Engineer: A tryptophan leads into a loop rich in proline and leucine on our target, a DUF2846 domain-containing protein from Alphaproteobacteria. We start from a helical minibinder of 89 residues.

Target: MGCLLAASFLVSACASVPMAGPAADADGKRFDPPPPGQSALYLYRTSVLGSEAVFSLADNQQPIGSLANRTWIRADVVPGRHVITCSVPSYAPLTQPLAEAATVDLAPGEIRFLEVDVWPGLPLNPRCVAGEVTADKGRAAVTDGNRAMAAN

Starting binder: QNRRRARARRRARRIERRFREAQRALQRAARDPSRYGRRGSARGRRLRRRVFRKLMNEFRKEGYGPEELNWIARFFFGSAAAREQQQQQ

Backbone model:
């Protein structure tokens, strides 16, 4: 009981994002097919480093939401080429957007999974890195996480 | 110009390797708290502090100075870690 203040300083402040709630979380974990003529992207983050950072995501320059540790988003999108970009908080004096975080070519009906990680950049320009993973790995990671609210 | 870019790429690869090692260690611990301690427990805090200090030392070896180290600590480990790093200067 006497060490709560010291513990608070060491484990304080994880960044948060708007969360979709338990019902939407359970719904997305069914991995239902996208609506006819559409495709689905799951984007998730499992990294524990960078816990005070929130990554903002865009699909072809349209915002799709933000990720905190152990969160995920599902976006139902038109088929075709999708360039997923992200930005990190501006702790650095100048944050330059990544030219490309990941490019995914989606066929109708596909469900695809992107893992978003944080990496140190050079010289001190941290970046998110998005990469496609297998459906098995993606489903496991989404199931272990919590659904964040997607942007409109 | 080519030599500067090559040195920067090698430095980046070394840092990314160490960062990945630190991330994997913390992820393993989070998945097995009976072995490594809960994150908020004394054992879990000791593990996180050990990983933090090791990683900061690797950045220091790569030539990052005090201001850069404080930023790295804050960004990757949080505001409390950044305050601790400043006090060690």
């Amino acid at each position: 009981m006497g060490c709560l203040l010291a513990a608070s300083f060491l484990v304080s402040a994880c960044a948060s994002v708007p969360m979709a709630g338990p019902a939407a979380d359970a719904d997305g974990k069914r991995f239902d097919p996208p609506p006819p003529g559409q495709s689905a992207l799951y984007l998730y983050r499992t990294s524990v480093l960078g816990s005070e950072a929130v990554f903002s995501l865009a699909d072809n320059q349209q915002p799709i939401g933000s990720l905190a540790n152990r969160t995920w988003i599902r976006a139902d999108v038109v088929p075709g080429r999708h360039v997923i970009t992200c930005s990190v908080p501006s702790y650095a004096p100048l944050t330059q957007p990544l030219a490309e975080a990941a490019t995914v070519d989606l066929a109708p009906g596909e469900i695809r999974f992107l893992e978003v990680d944080v990496w140190p950049g050079l010289p001190l320009n941290p970046r998110c890195v998005a990469g496609e993973v297998t459906a098995d790995k993606g489903r496991a990671a989404v199931t272990d996480g919590n659904r964040a609210m997607a942007a409109n | 110009q080519n030599r500067r870019r090559a040195r920067a790429r090698r430095r980046a690869r070394r840092i990314e390797r160490r960062f990945r090692e630190a991330q994997r260690a913390l992820q393993r611990a989070a998945r097995d708290p009976s072995r490594y301690g809960r994150r908020g427990s004394a054992r879990g805090r000791r593990l996180r502090r050990r990983v933090f200090r090791k990683l900061m030392n690797e950045f220091r070896k790569e030539g990052y100075g005090p201001e850069e180290l404080n930023w790295i600590a804050r960004f990757f480990f949080g505001s409390a870690a950044a305050r601790e790093q400043q006090q060690q200067q």

What kind of evidence do we have?

Analyst: Every structure and change in binding here is computed, not measured. The starting binder, our current lead, has no reliable placement on the target.

Engineer: The first round combines Glu16→Gly and Phe19→Ile in the binder's first helix with Phe77→Leu in its third. What happens?

Analyst: Predicted affinity decreases. Glycine can loosen a helix, and two aromatic rings are gone, but neither design docks convincingly, so contacts offer no explanation.

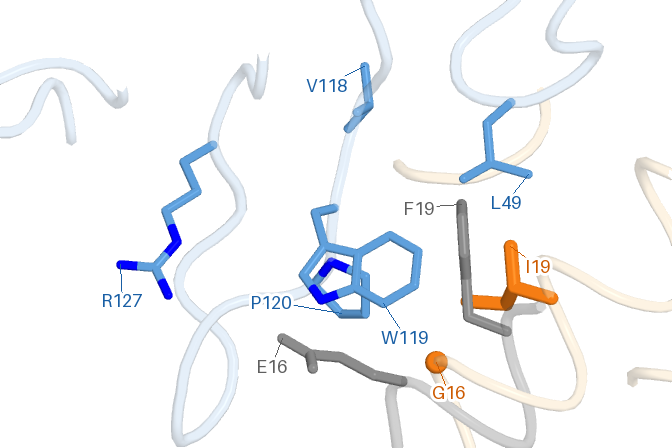
Phe19→Ile and Glu16→Gly near target Leu49, Trp119 and Pro120, with old side chains gray, new ones orange and target residues blue. Here and below, any dashes link polar atoms that lie close in one sampled model; the description keeps to bonds found in a majority of the models.

Engineer: What about Tyr64→Ser in a loop, Phe76→Met in the third helix and Ala80→Val in the fourth?

Analyst: Predicted affinity decreases here too. The placement stays uncertain, and no single replacement can be blamed.

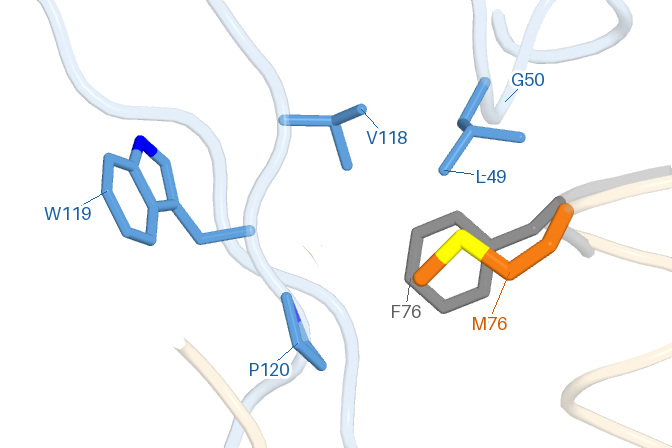
Phe76→Met near target Leu49, Gly50 and Pro120.

Engineer: And Arg49→Tyr, in the binder's second helix?

Analyst: Predicted affinity is essentially unchanged. Trading a charge for a ring leaves the docking unresolved, and we keep the starting design.

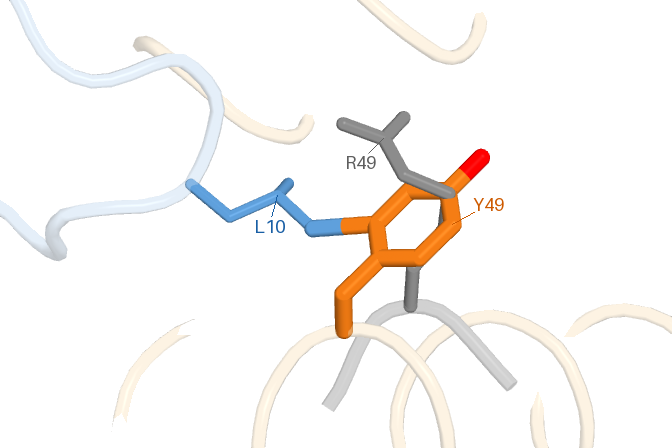
Binder Arg49→Tyr near target Leu10.

Engineer: Suppose we combine Arg20→Leu in the first helix, Trp71→Ser in the third and Gly78→Leu in the loop after it.

Analyst: Predicted affinity decreases, again without a trustworthy structure to show why.

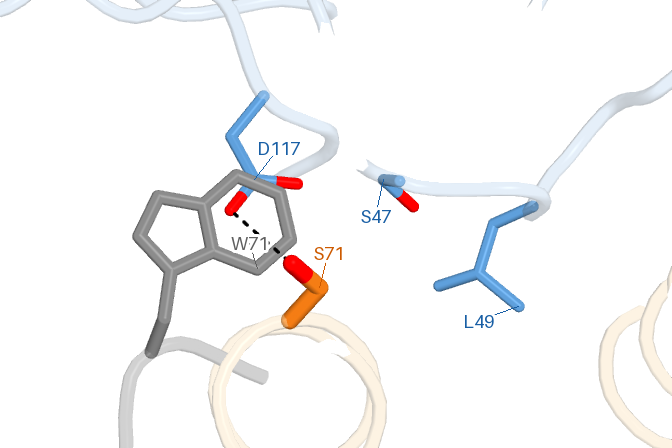
Trp71→Ser near target Ser47, Leu49 and Asp117, with the old binder overlaid on the new pose.

Engineer: How does Ala12→Asp fare, in the first helix?

Analyst: Predicted affinity increases greatly, and this becomes the current lead. The binder now settles into a defined position, with Asp12 against target Leu122. That contact hardly explains the gain, since a carboxylate is no natural partner for leucine. The negative charge might help an arginine-rich helix, but that is conjecture.

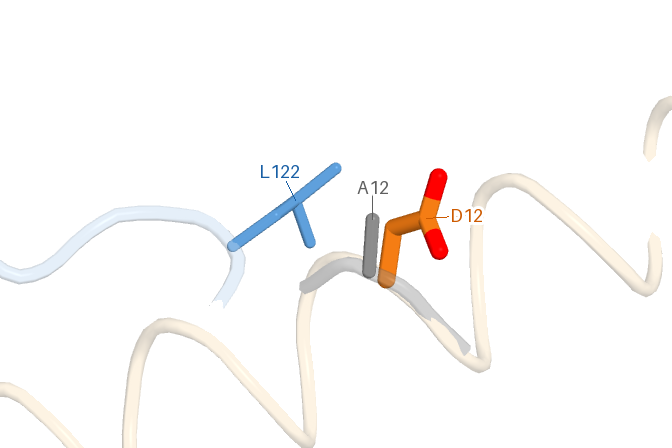
Ala12→Asp beside target Leu122, with the old binder overlaid on the new pose.

Engineer: Onto that we add Gln23→Met, Tyr64→Val and Phe77→Leu. The result?

Analyst: A steep decrease in predicted affinity, and the docking becomes unreliable. In the current lead, first-helix Gln23 touches target Leu49 and Pro120 and hydrogen-bonds to the Val118 backbone, a bond methionine is ill suited to make. Binder Tyr64 covers target Pro123 and Leu124, while Phe77 meets target Leu49. Any of these could matter.

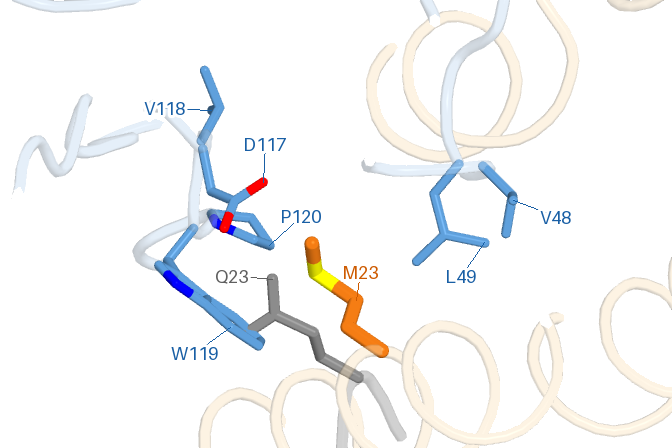
Gln23→Met near target Leu49, Val118 and Pro120.

Engineer: What does Arg20→Glu do alone?

Analyst: Predicted affinity decreases sharply, and the defined placement is lost. Binder Arg20 lies against target Trp119. Arginine's long, positive side chain suits an electron-rich indole ring, so a shorter, negative one is probably a poor substitute.

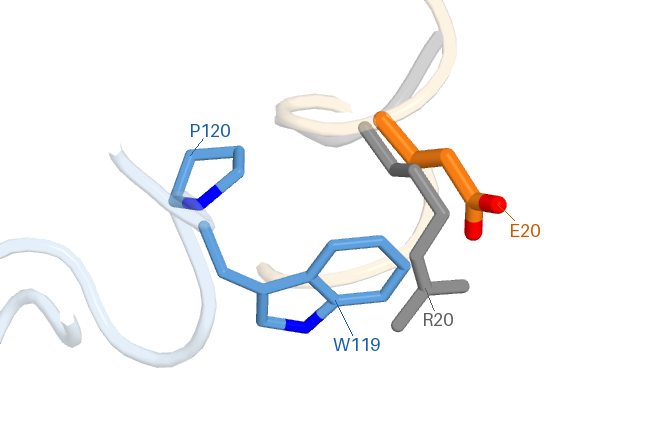
Arg20→Glu beside target Trp119 and Pro120, overlaid on the earlier design's pose.

Engineer: And Phe76→Met, this time by itself?

Analyst: It brings a large decrease in predicted affinity. The binder's ring nestles among target Leu49, Pro120, Pro123 and Pro126. Methionine keeps the backbone hydrogen bond to target Gly50 but none of that packing. Prolines stack well on aromatic faces, which suggests that a greasy side chain alone is insufficient.

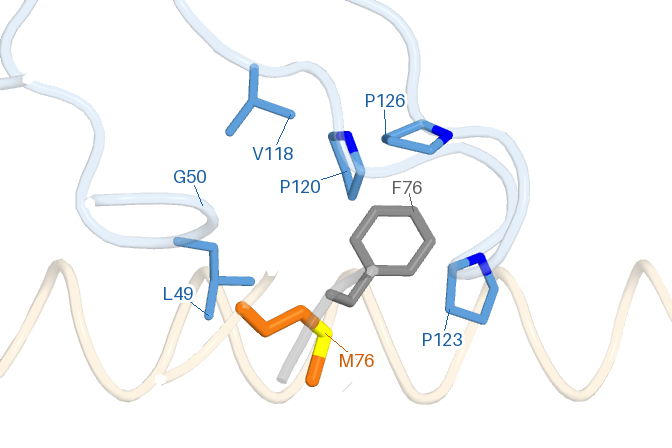
Phe76→Met among target Leu49, Gly50, Pro120, Pro123 and Pro126.

Engineer: Take Gly44→Tyr in the second helix, Phe76→Tyr in the third and Arg83→Glu in the fourth.

Analyst: Predicted affinity increases, and all three carry forward into the current lead. Tyr76 gives up target Pro120 but retains the other contacts and adds a hydrogen bond to the Pro123 backbone, which a hydroxyl makes possible. Tyr44 only grazes target Val48, and position 83 has no lasting contact before or after.

Elsewhere, binder Gln27 gains a hydrogen bond to target Asp117. Binder Arg39 bonds to the backbone of target Thr46 and Ser47 and escapes the like charge of target Arg70. The credit cannot be divided among the replacements.

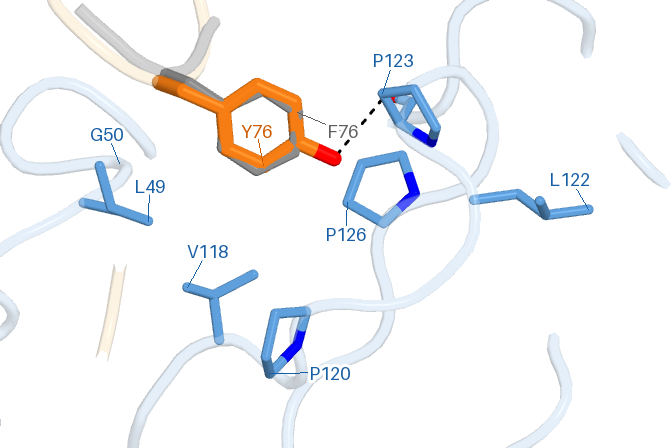
Phe76→Tyr among target Leu49, Gly50, Pro123 and Pro126.

Engineer: What follows from Glu16→Arg, with Ile72→Leu and Phe75→Leu in the third helix?

Analyst: Predicted affinity decreases greatly. Glu16 rests on target Gly121 and Leu122, whereas arginine only skims that loop. Leu72 keeps target Leu124 but loses Pro123, and Leu75 keeps target Pro126 but loses Ala53 and Val88. Binder Gln23 also drops its backbone bond. Staying nonpolar apparently does not preserve the fit.

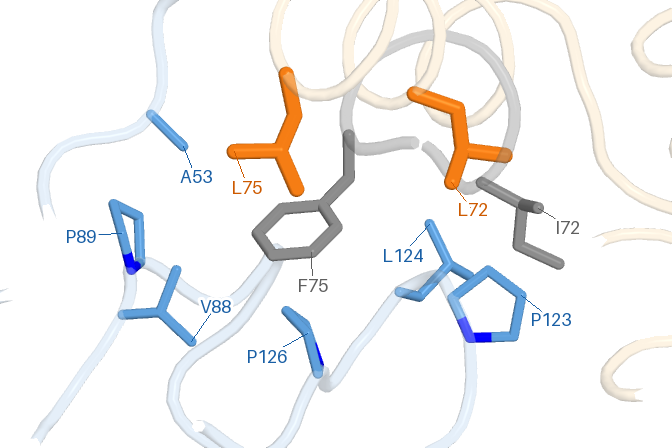
Phe75→Leu and Ile72→Leu near target Ala53, Val88, Pro123, Leu124 and Pro126.

Engineer: How about Phe19→Met, Tyr64→His and Tyr76→Arg?

Analyst: Predicted affinity decreases heavily, leaving no dependable placement. All three original rings touch target Pro123, and Phe19 also reaches Pro120. Flexible or more polar side chains plausibly dismantle that aromatic enclosure.

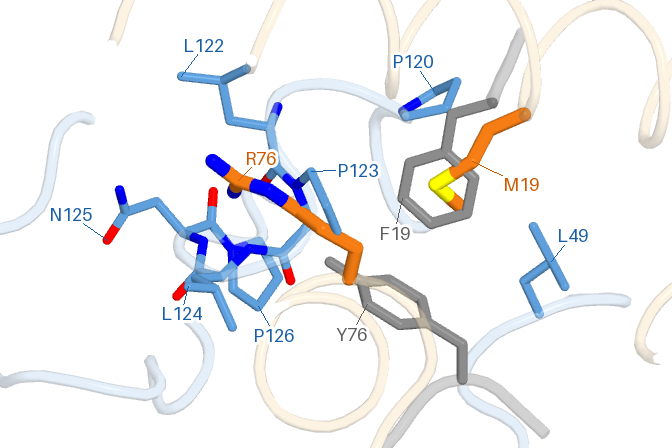
Tyr76→Arg and Phe19→Met near target Leu49, Pro120, Pro123 and Pro126, overlaid on the earlier design's pose.

Engineer: Consider Glu68→Trp, Ile72→Val and Tyr76→Met, all in the third helix.

Analyst: The decrease in predicted affinity is large. Trp68 keeps target Leu124 and trades Tyr91 for Leu122, while the shorter Val72 loses steady contact altogether. Met76 holds target Leu49 and Gly50 but releases Pro123 and Pro126. Binder Ile15 and Phe19 also leave Pro123, so Phe75's new contact with target Tyr91 seems little compensation.

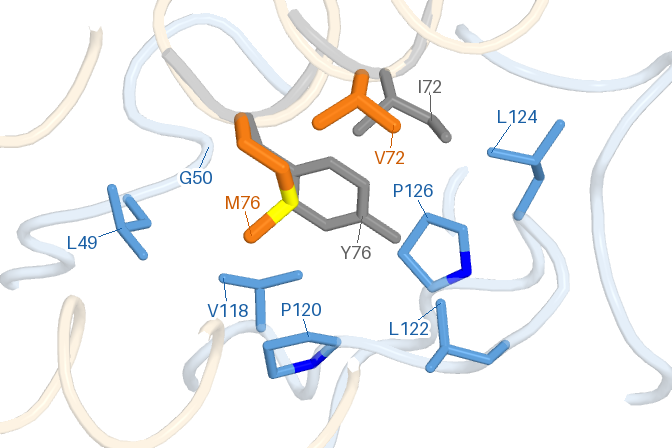
Tyr76→Met and Ile72→Val near target Leu49, Gly50, Leu124 and Pro126.

Engineer: And Glu16→Trp with Tyr64→Arg and Ile72→Gln?

Analyst: Predicted affinity decreases by a wide margin. Position 16 shifts from target Gly121 and Leu122 to Trp119 and Pro120. Arg64 and Gln72 hydrogen-bond to the backbone of target Pro123 and Leu124, respectively. However, neither packs against Leu124 now, and binder Ile15 and Phe19 lose Pro123. New hydrogen bonds seem not to repay lost nonpolar coverage.

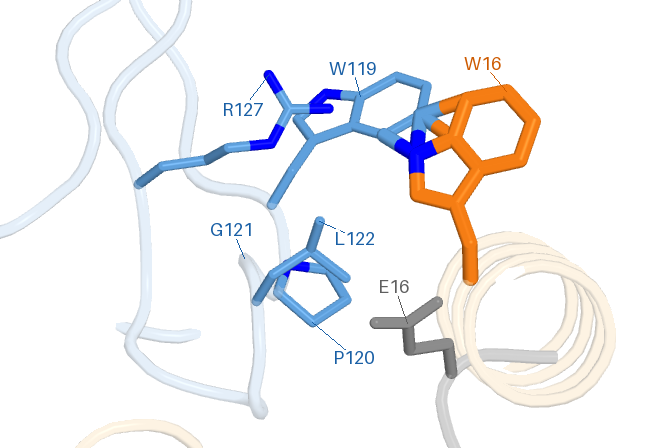
Glu16→Trp beside target Trp119, Pro120, Gly121 and Leu122.

Engineer: What of Leu26→Ala, Phe59→Thr and Phe75→Asn, one in each of the first three helices?

Analyst: There is a major decrease in predicted affinity, and the docking turns uncertain. In the current lead, Leu26 meets target Val48, Phe59 meets Pro123, and Phe75 spans Ala53, Val88 and Pro126. Smaller or polar side chains probably leave those nonpolar patches uncovered.

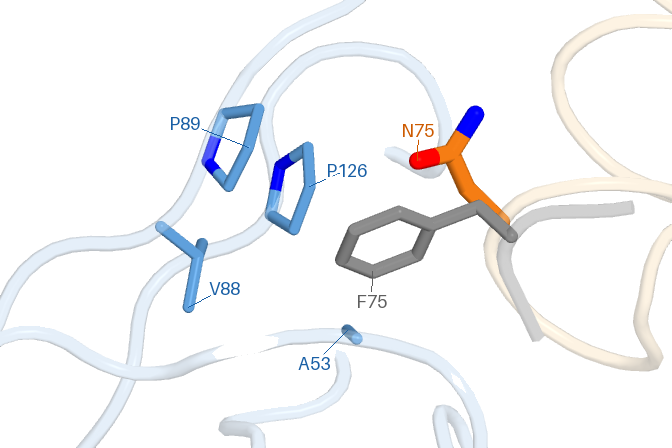
Phe75→Asn near target Ala53, Val88 and Pro126, overlaid on the earlier design's pose.

Engineer: What happens with Asp12→Arg, Glu16→Ala and Tyr76→Phe?

Analyst: Predicted affinity decreases substantially. Arg12 still touches target Leu122, but Ala16 has no stable contact. Phe76 picks up target Val118 while losing both the packing and the hydrogen bond at Pro123. Binder Ser79 also loses its bond to target Glu52. With two acids and a hydroxyl removed together, the cause stays open.

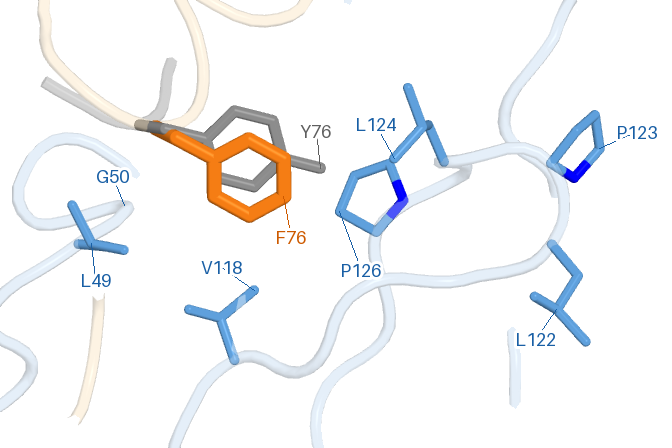
Tyr76→Phe among target Leu49, Val118, Pro123 and Pro126.

Engineer: Which design comes out best overall?

Analyst: The one carrying Ala12→Asp, Gly44→Tyr, Phe76→Tyr and Arg83→Glu. Its modelled interface is confident, and its predicted affinity is far above the start's.

Final binder: QNRRRARARRRDRRIERRFREAQRALQRAARDPSRYGRRGSARYRRLRRRVFRKLMNEFRKEGYGPEELNWIARFYFGSAAAEEQQQQQ

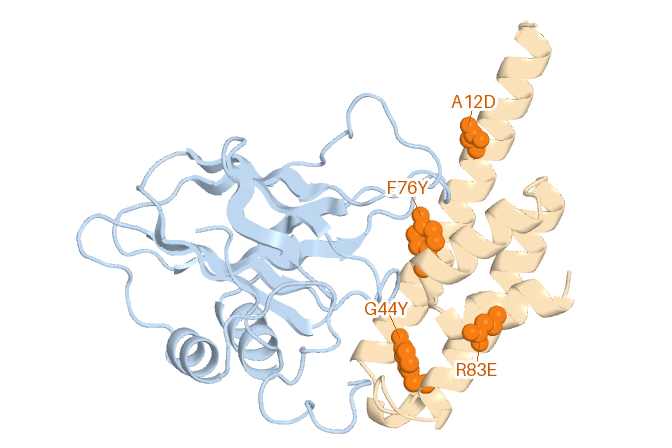
The whole final complex, with the target pale blue, the binder pale orange and side chains that differ from the start as orange spheres.

Engineer: So what does this target want from a binder?

Analyst: The predictions favor close aromatic and aliphatic packing around its loop from Trp119 to Pro126. Single replacements give the firmest evidence: aspartate over alanine at binder position 12, arginine over glutamate at 20, and a ring over methionine at 76, where the best design has tyrosine.

Grouped replacements suggest keeping binder Phe19, Phe59, Tyr64 and Ile72 around target Pro123, Phe75 over target Val88 and Pro126, and Leu26 against target Val48. Binder Glu16 rests on the loop, while Gln23, Gln27, Arg39 and Ser79 supply hydrogen bonds around the edges. The predictions argue against shrinking the nonpolar side chains or swapping them for polar ones, even when a new hydrogen bond results.